Student: The target is the protein with UniProt accession C3MJB8.

Target sequence: MRIKNKIKKRIIELIELAYITARKGDLELAREYIKLAEMYSRKGRIKIPLKYKRMFCRKCYTPLITGVTERRRIRSKILIRTCLICNWQRRYVLSRNKGSNKEN

Starting antibody Fv: VH: EVQLLESGGDLVQPGGSLRLSCAASGFTFSDYAMSWVRQAPGKGLEWVSWISGSGYSTDYADSVKGRFTISRDNSQNTLYLQMNSLRVEDTAVYICAREDYDFWSGYYYFDHWGQGTLVTVSS VL: DIQMTQSPSSLSASVGDRVTITCRASQSISSYLAWFQQKPGKAPKSLIYYASSRQSKVPTQFSGSGSGTDFTLTISSLQPEDFATYYCQQSYSTPLTFGGGTKVEIK

Tutor: All structures and outcomes here come from a predictive model rather than measurement, so real binding may differ.

Student: Numbering sequentially along each chain, with H: for heavy, L: for light and no prefix for the target, what do H:Ser54 to Lys and L:Tyr50 to Ala do?

Tutor: H:Ser54 hydrogen-bonds to Glu16, while L:Tyr50 has no lasting contact. Predicted binding hardly changes, so the start remains the baseline. The lysine loses that bond and only grazes Tyr52; a new salt bridge from H:Asp100 to Lys102 may compensate.

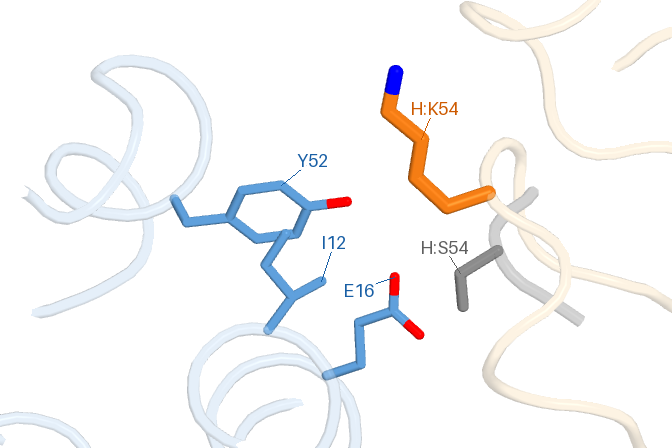
H:Ser54 to Lys, old side chain gray and new orange, with target Ile12, Glu16 and Tyr52 in blue. Here and below, any dashes link polar atoms that lie close in one sampled model; only those that persist from model to model count as bonds in the text.

Student: What about H:Phe103 to Tyr with L:Tyr50 to Ala?

Tutor: H:Phe103 rests against Arg54, Leu79 and Tyr92, its backbone bonding to Arg72. Computed binding goes up, and both substitutions enter the baseline. The tyrosine hydrogen-bonds to Arg54, which may help, though the effects of the two substitutions cannot be separated.

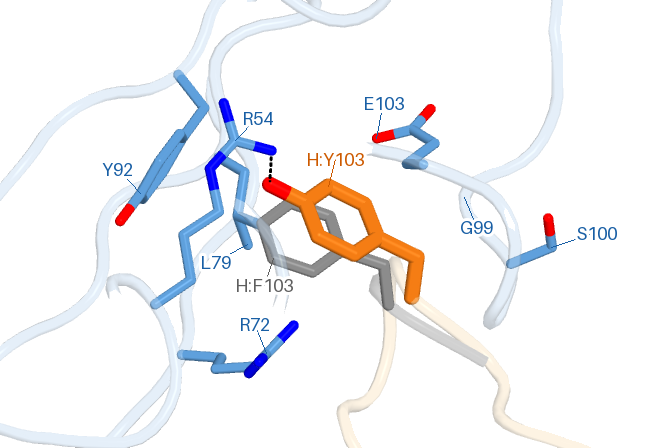
H:Phe103 to Tyr, with Arg54, Arg72 and Leu79.

Student: And H:Glu99 to Gly, with H:Tyr103 back to Phe?

Tutor: H:Glu99 brushes Asn101, and H:Tyr103 bonds to Arg54. Predicted binding is slightly stronger, and both are kept. The pose shifts: the phenylalanine lies among Arg54, Leu79, Arg81, Tyr92 and Asn101, and L:Tyr32 bonds to Arg23. Broader packing may offset the lost hydroxyl.

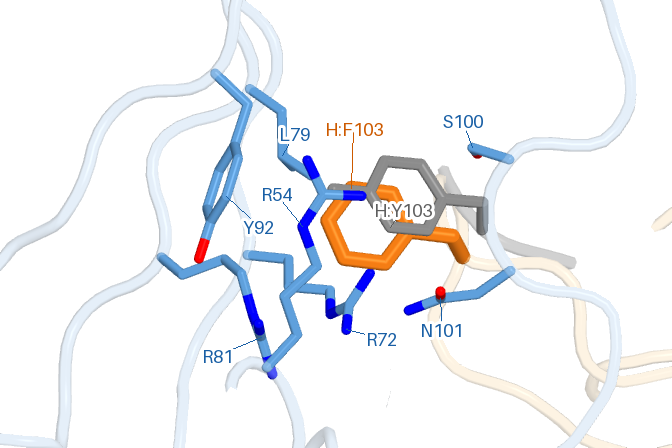
H:Tyr103 to Phe, with Arg54, Leu79, Arg81 and Tyr92.

Student: What happens with H:Gly99 to Glu and L:Ser30 to Tyr?

Tutor: The glycine has no stable partner; the serine bonds to Thr66's backbone. Computed binding stays about level, so neither is kept. The tyrosine trades that bond for packing against Val68, apparently an even exchange.

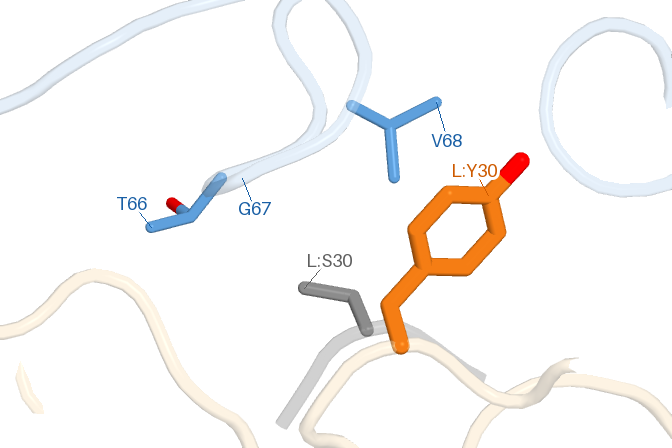
L:Ser30 to Tyr, with Thr66 and Val68.

Student: How about H:Gly99 to Tyr and H:Phe103 to His?

Tutor: Only the phenylalanine engages the target, around Leu79 and Tyr92. Predicted binding is weaker, and the baseline stands. Histidine keeps the backbone bond to Arg72 but packs only against Asn101 and Glu103. Its smaller, more polar ring may suit the Leu79 patch poorly, although H:Tyr99, without target contacts, could also contribute.

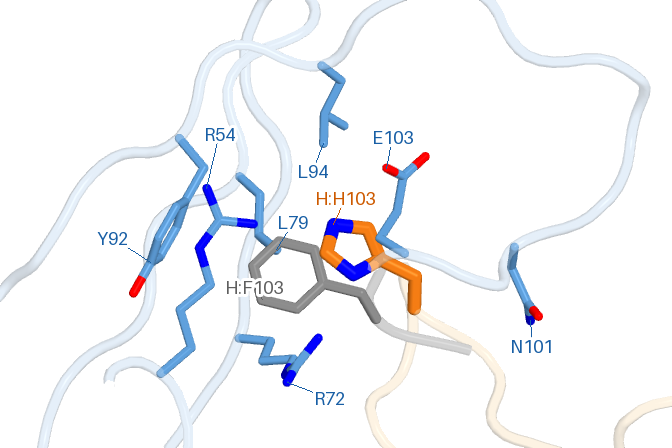
H:Phe103 to His, with Arg72, Leu79, Asn101 and Glu103.

Student: And H:Gly99 to Glu with H:Asp100 to Phe?

Tutor: Their only contact beforehand is the aspartate grazing Lys102. There is little change in computed binding, and both are dropped. The ring meets Ser100 and Asn101, but H:Gly106 loses its bond to Thr66, perhaps cancelling the gain.

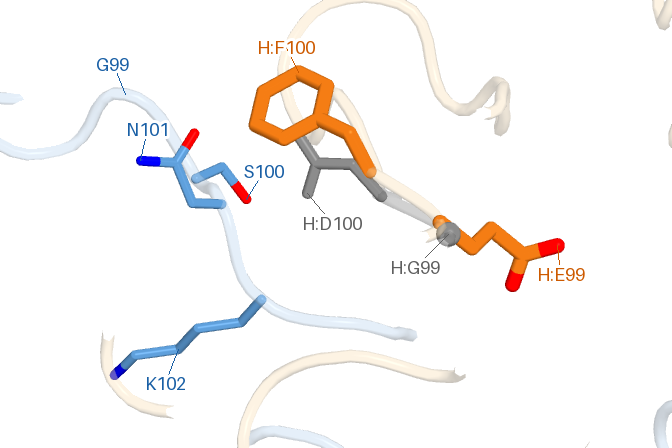
H:Asp100 to Phe and H:Gly99 to Glu, with Ser100, Asn101 and Lys102.

Student: What of H:Ala33 to Arg with H:Gly99 to Glu?

Tutor: Neither old residue holds the target. Predicted binding is much the same, leaving the baseline in place. Neither replacement makes a lasting contact, and the shifted pose seems merely to exchange interactions around Glu16.

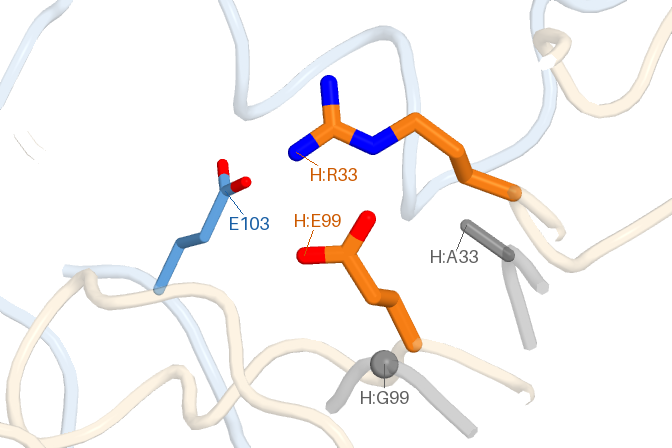
H:Ala33 to Arg and H:Gly99 to Glu, with Glu103.

Student: And H:Asp31 to Tyr with H:Gly99 to Glu?

Tutor: H:Asp31 touches Lys102 and shares a backbone bond with Glu103. Computed binding edges up, making this the baseline. In a shifted pose, the tyrosine's backbone bonds to Lys51, H:Ser54 adds a backbone bond to Glu16, and H:Trp104 reaches Val93. The repositioning may matter more than the ring itself.

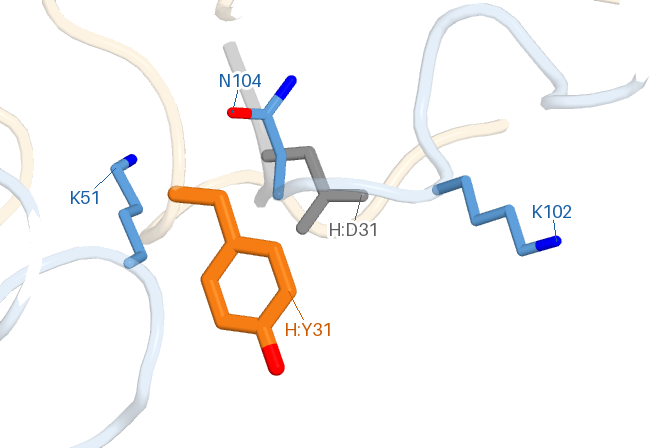
H:Asp31 to Tyr, with Lys51 and Lys102.

Student: What follows from H:Ser54 to His and H:Tyr108 to Val?

Tutor: The serine bonds to Glu16 through backbone and side chain; the tyrosine leans on Tyr19. Predicted binding is far weaker, so both are discarded. Histidine leaves Glu16 for Ile12 and Glu103, while valine merely skims Arg23. Losing both a polar anchor and aromatic packing probably explains the drop.

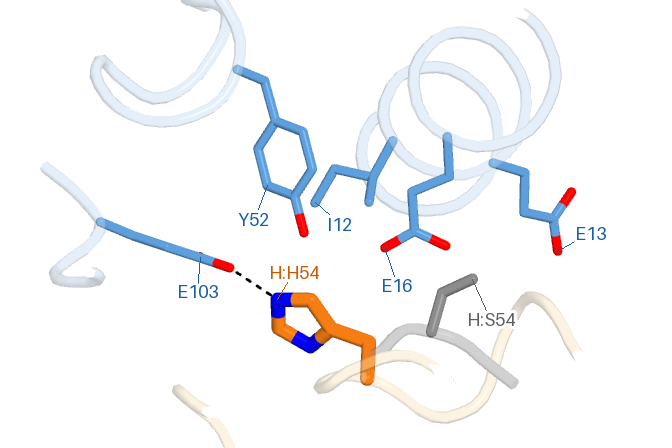
H:Ser54 to His, with Ile12, Glu16 and Glu103.

Student: And H:Tyr31 to Asp with H:Ser54 to Tyr?

Tutor: The old residues bond to Lys51 and Glu16, respectively. Computed binding goes down, and the baseline holds. The backbone bond to Lys51 survives, but H:Tyr54 lies against Ile12, Glu16 and Tyr52 without hydrogen bonding. The pose moves and H:Trp50 leaves Ile20, suggesting that bulk fits poorly here.

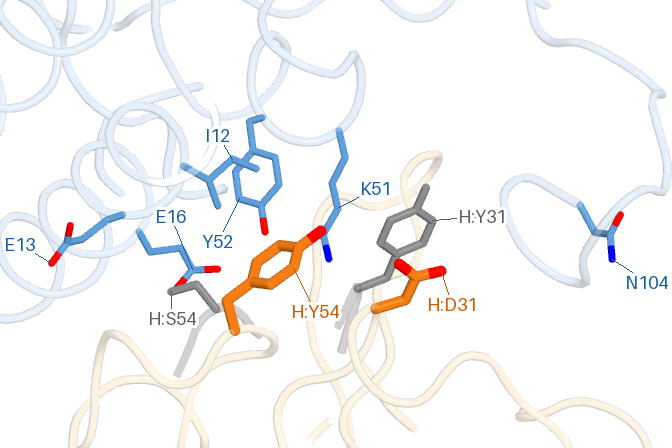
H:Ser54 to Tyr and H:Tyr31 to Asp, with Glu16, Lys51 and Tyr52.

Student: What about H:Tyr31 to Asp with H:Asp59 to Glu?

Tutor: H:Tyr31 has its backbone bond to Lys51, while H:Asp59 scarcely reaches Lys24. Slightly stronger predicted binding carries both into the baseline. The Lys51 bond persists, and glutamate forms a salt bridge with Lys24, plausibly because its extra methylene brings the charges closer.

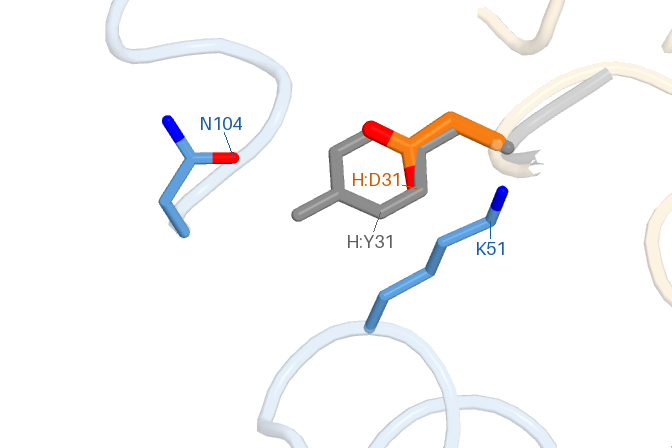
H:Tyr31 to Asp, with Lys51 and Asn104.

Student: How do H:Ser57 to Thr and L:Tyr32 to Trp fare?

Tutor: The serine brushes Glu16, Leu17 and Ile20; the tyrosine bonds to Thr66's backbone. Computed binding barely moves, and neither is adopted. Threonine bonds to Glu16 and tryptophan adds packing against Ile65 and Thr66, but lost backbone bonds at H:Asp31 and H:Ser54 may balance that.

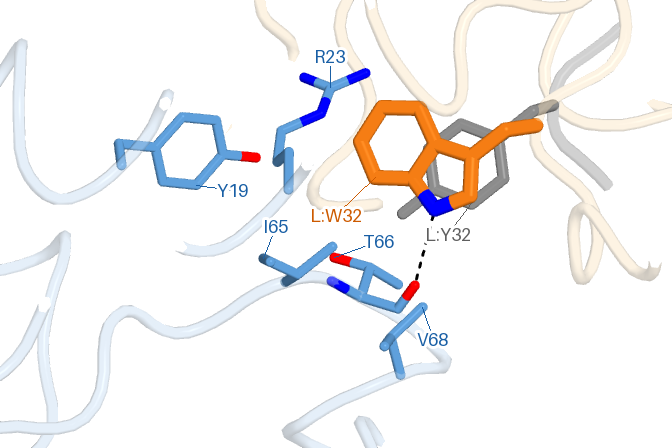
L:Tyr32 to Trp, with Ile65 and Thr66.

Student: And H:Glu59 to Asp with H:Tyr109 to Ser?

Tutor: The glutamate pairs with Lys24; the tyrosine has no regular target partner. Predicted binding weakens, so the baseline stays. Aspartate retains the salt bridge, but H:Asp31 and H:Ser54 lose their backbone bonds. Contacts at the substituted positions don't explain the decline.

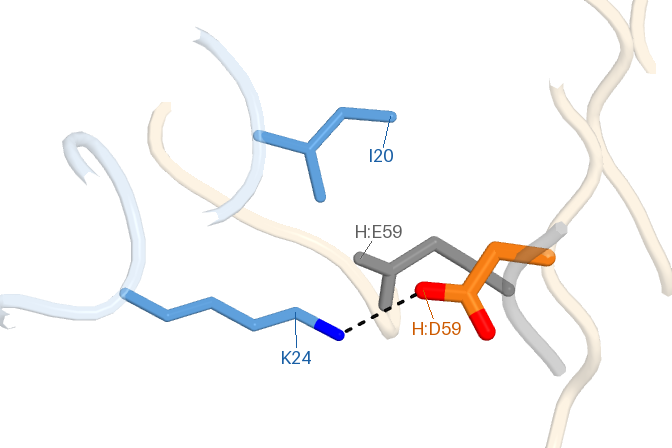
H:Glu59 to Asp, with Ile20 and Lys24.

Student: What does L:Tyr32 to Trp do alone?

Tutor: The tyrosine bonds to Thr66's backbone. Computed binding is essentially unchanged, as is the baseline. Tryptophan preserves that bond and meets Arg23 and Ile65, so the larger ring seems tolerated without benefit.

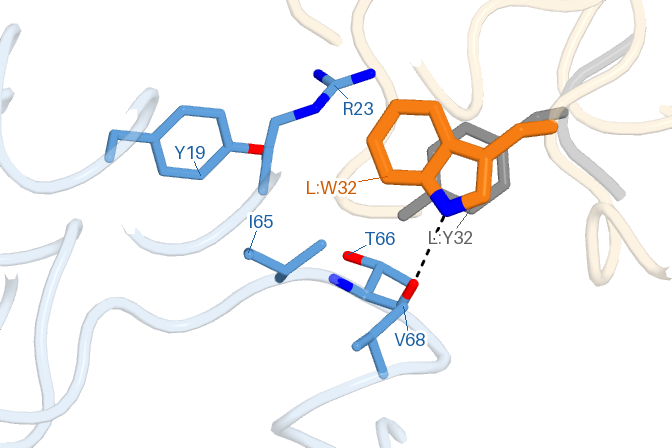
L:Tyr32 to Trp, with Arg23, Ile65 and Thr66.

Student: And H:Ser57 to Thr with H:Glu59 to Asp?

Tutor: The serine sits loosely by Glu16, and the glutamate pairs with Lys24. Computed binding falls; neither is kept. Threonine bonds to Glu16 and the salt bridge remains, but H:Trp50 loses Ile20, and H:Asp31 and H:Ser54 lose their backbone bonds. Since threonine appeared harmless earlier, the shorter acid is the likelier cause.

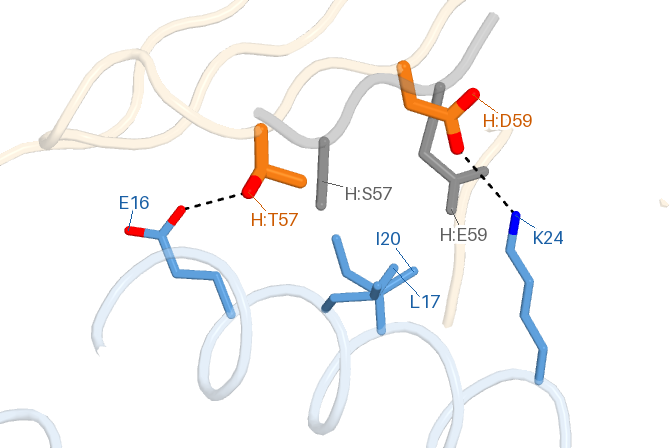
H:Ser57 to Thr and H:Glu59 to Asp, with Glu16, Ile20 and Lys24.

Student: What about H:Tyr56 to Trp with H:Glu59 to Asp?

Tutor: The tyrosine bonds to Arg10 and rests against Glu13, while the glutamate holds Lys24. Predicted binding is weaker, and both are set aside. Tryptophan keeps only Glu13, and aspartate hardly reaches Lys24. Either lost polar interaction could be responsible.

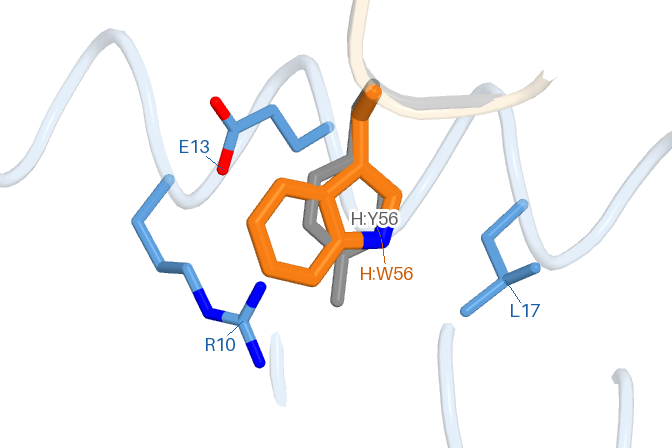
H:Tyr56 to Trp, with Arg10 and Glu13.

Student: Which design is best overall?

Tutor: The baseline from the step combining H:Tyr31 to Asp and H:Asp59 to Glu: VH: EVQLLESGGDLVQPGGSLRLSCAASGFTFSDYAMSWVRQAPGKGLEWVSWISGSGYSTEYADSVKGRFTISRDNSQNTLYLQMNSLRVEDTAVYICAREDYDFWSGYYYFDHWGQGTLVTVSS VL: DIQMTQSPSSLSASVGDRVTITCRASQSISSYLAWFQQKPGKAPKSLIYAASSRQSKVPTQFSGSGSGTDFTLTISSLQPEDFATYYCQQSYSTPLTFGGGTKVEIK

Its predicted binding is far stronger than the start's, yet only H:Asp59 to Glu and L:Tyr50 to Ala remain as differences. Neither appears alone in any step, and direct contacts don't explain any benefit from the alanine.

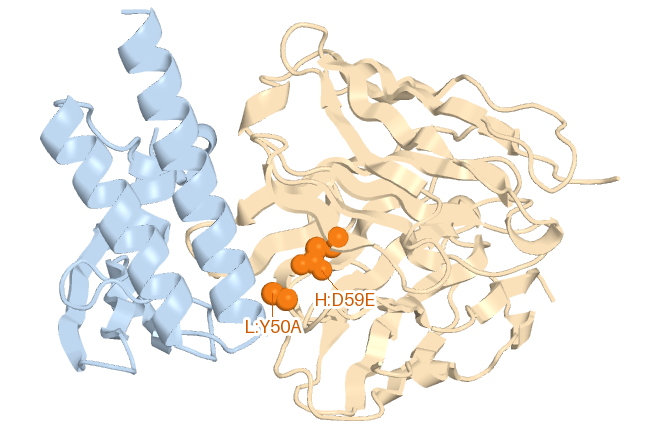
The final complex, target pale blue and binder pale orange, with side chains differing from the start as orange spheres.

Student: So what does this target want from a binder?

Tutor: The predictions favor aromatic rings at H:103 and H:104, packed around Leu79 with their backbones bonded to Arg72; Phe or Tyr serves at H:103. They favor small hydrogen-bonding serines at H:52 and H:54 for Glu16, and glutamate at H:59 for Lys24. Support comes from H:Trp50 on Ile20, H:Tyr56 at Arg10, H:Tyr108 on Tyr19, Tyr or Trp at L:32 beside Thr66, and light-chain backbone bonds to Arg23.

They disfavor rings at H:54, histidine at H:103, valine at H:108 and the shorter acid at H:59, though each warning rests on paired substitutions. Added contacts often bring no computed gain when existing ones are lost.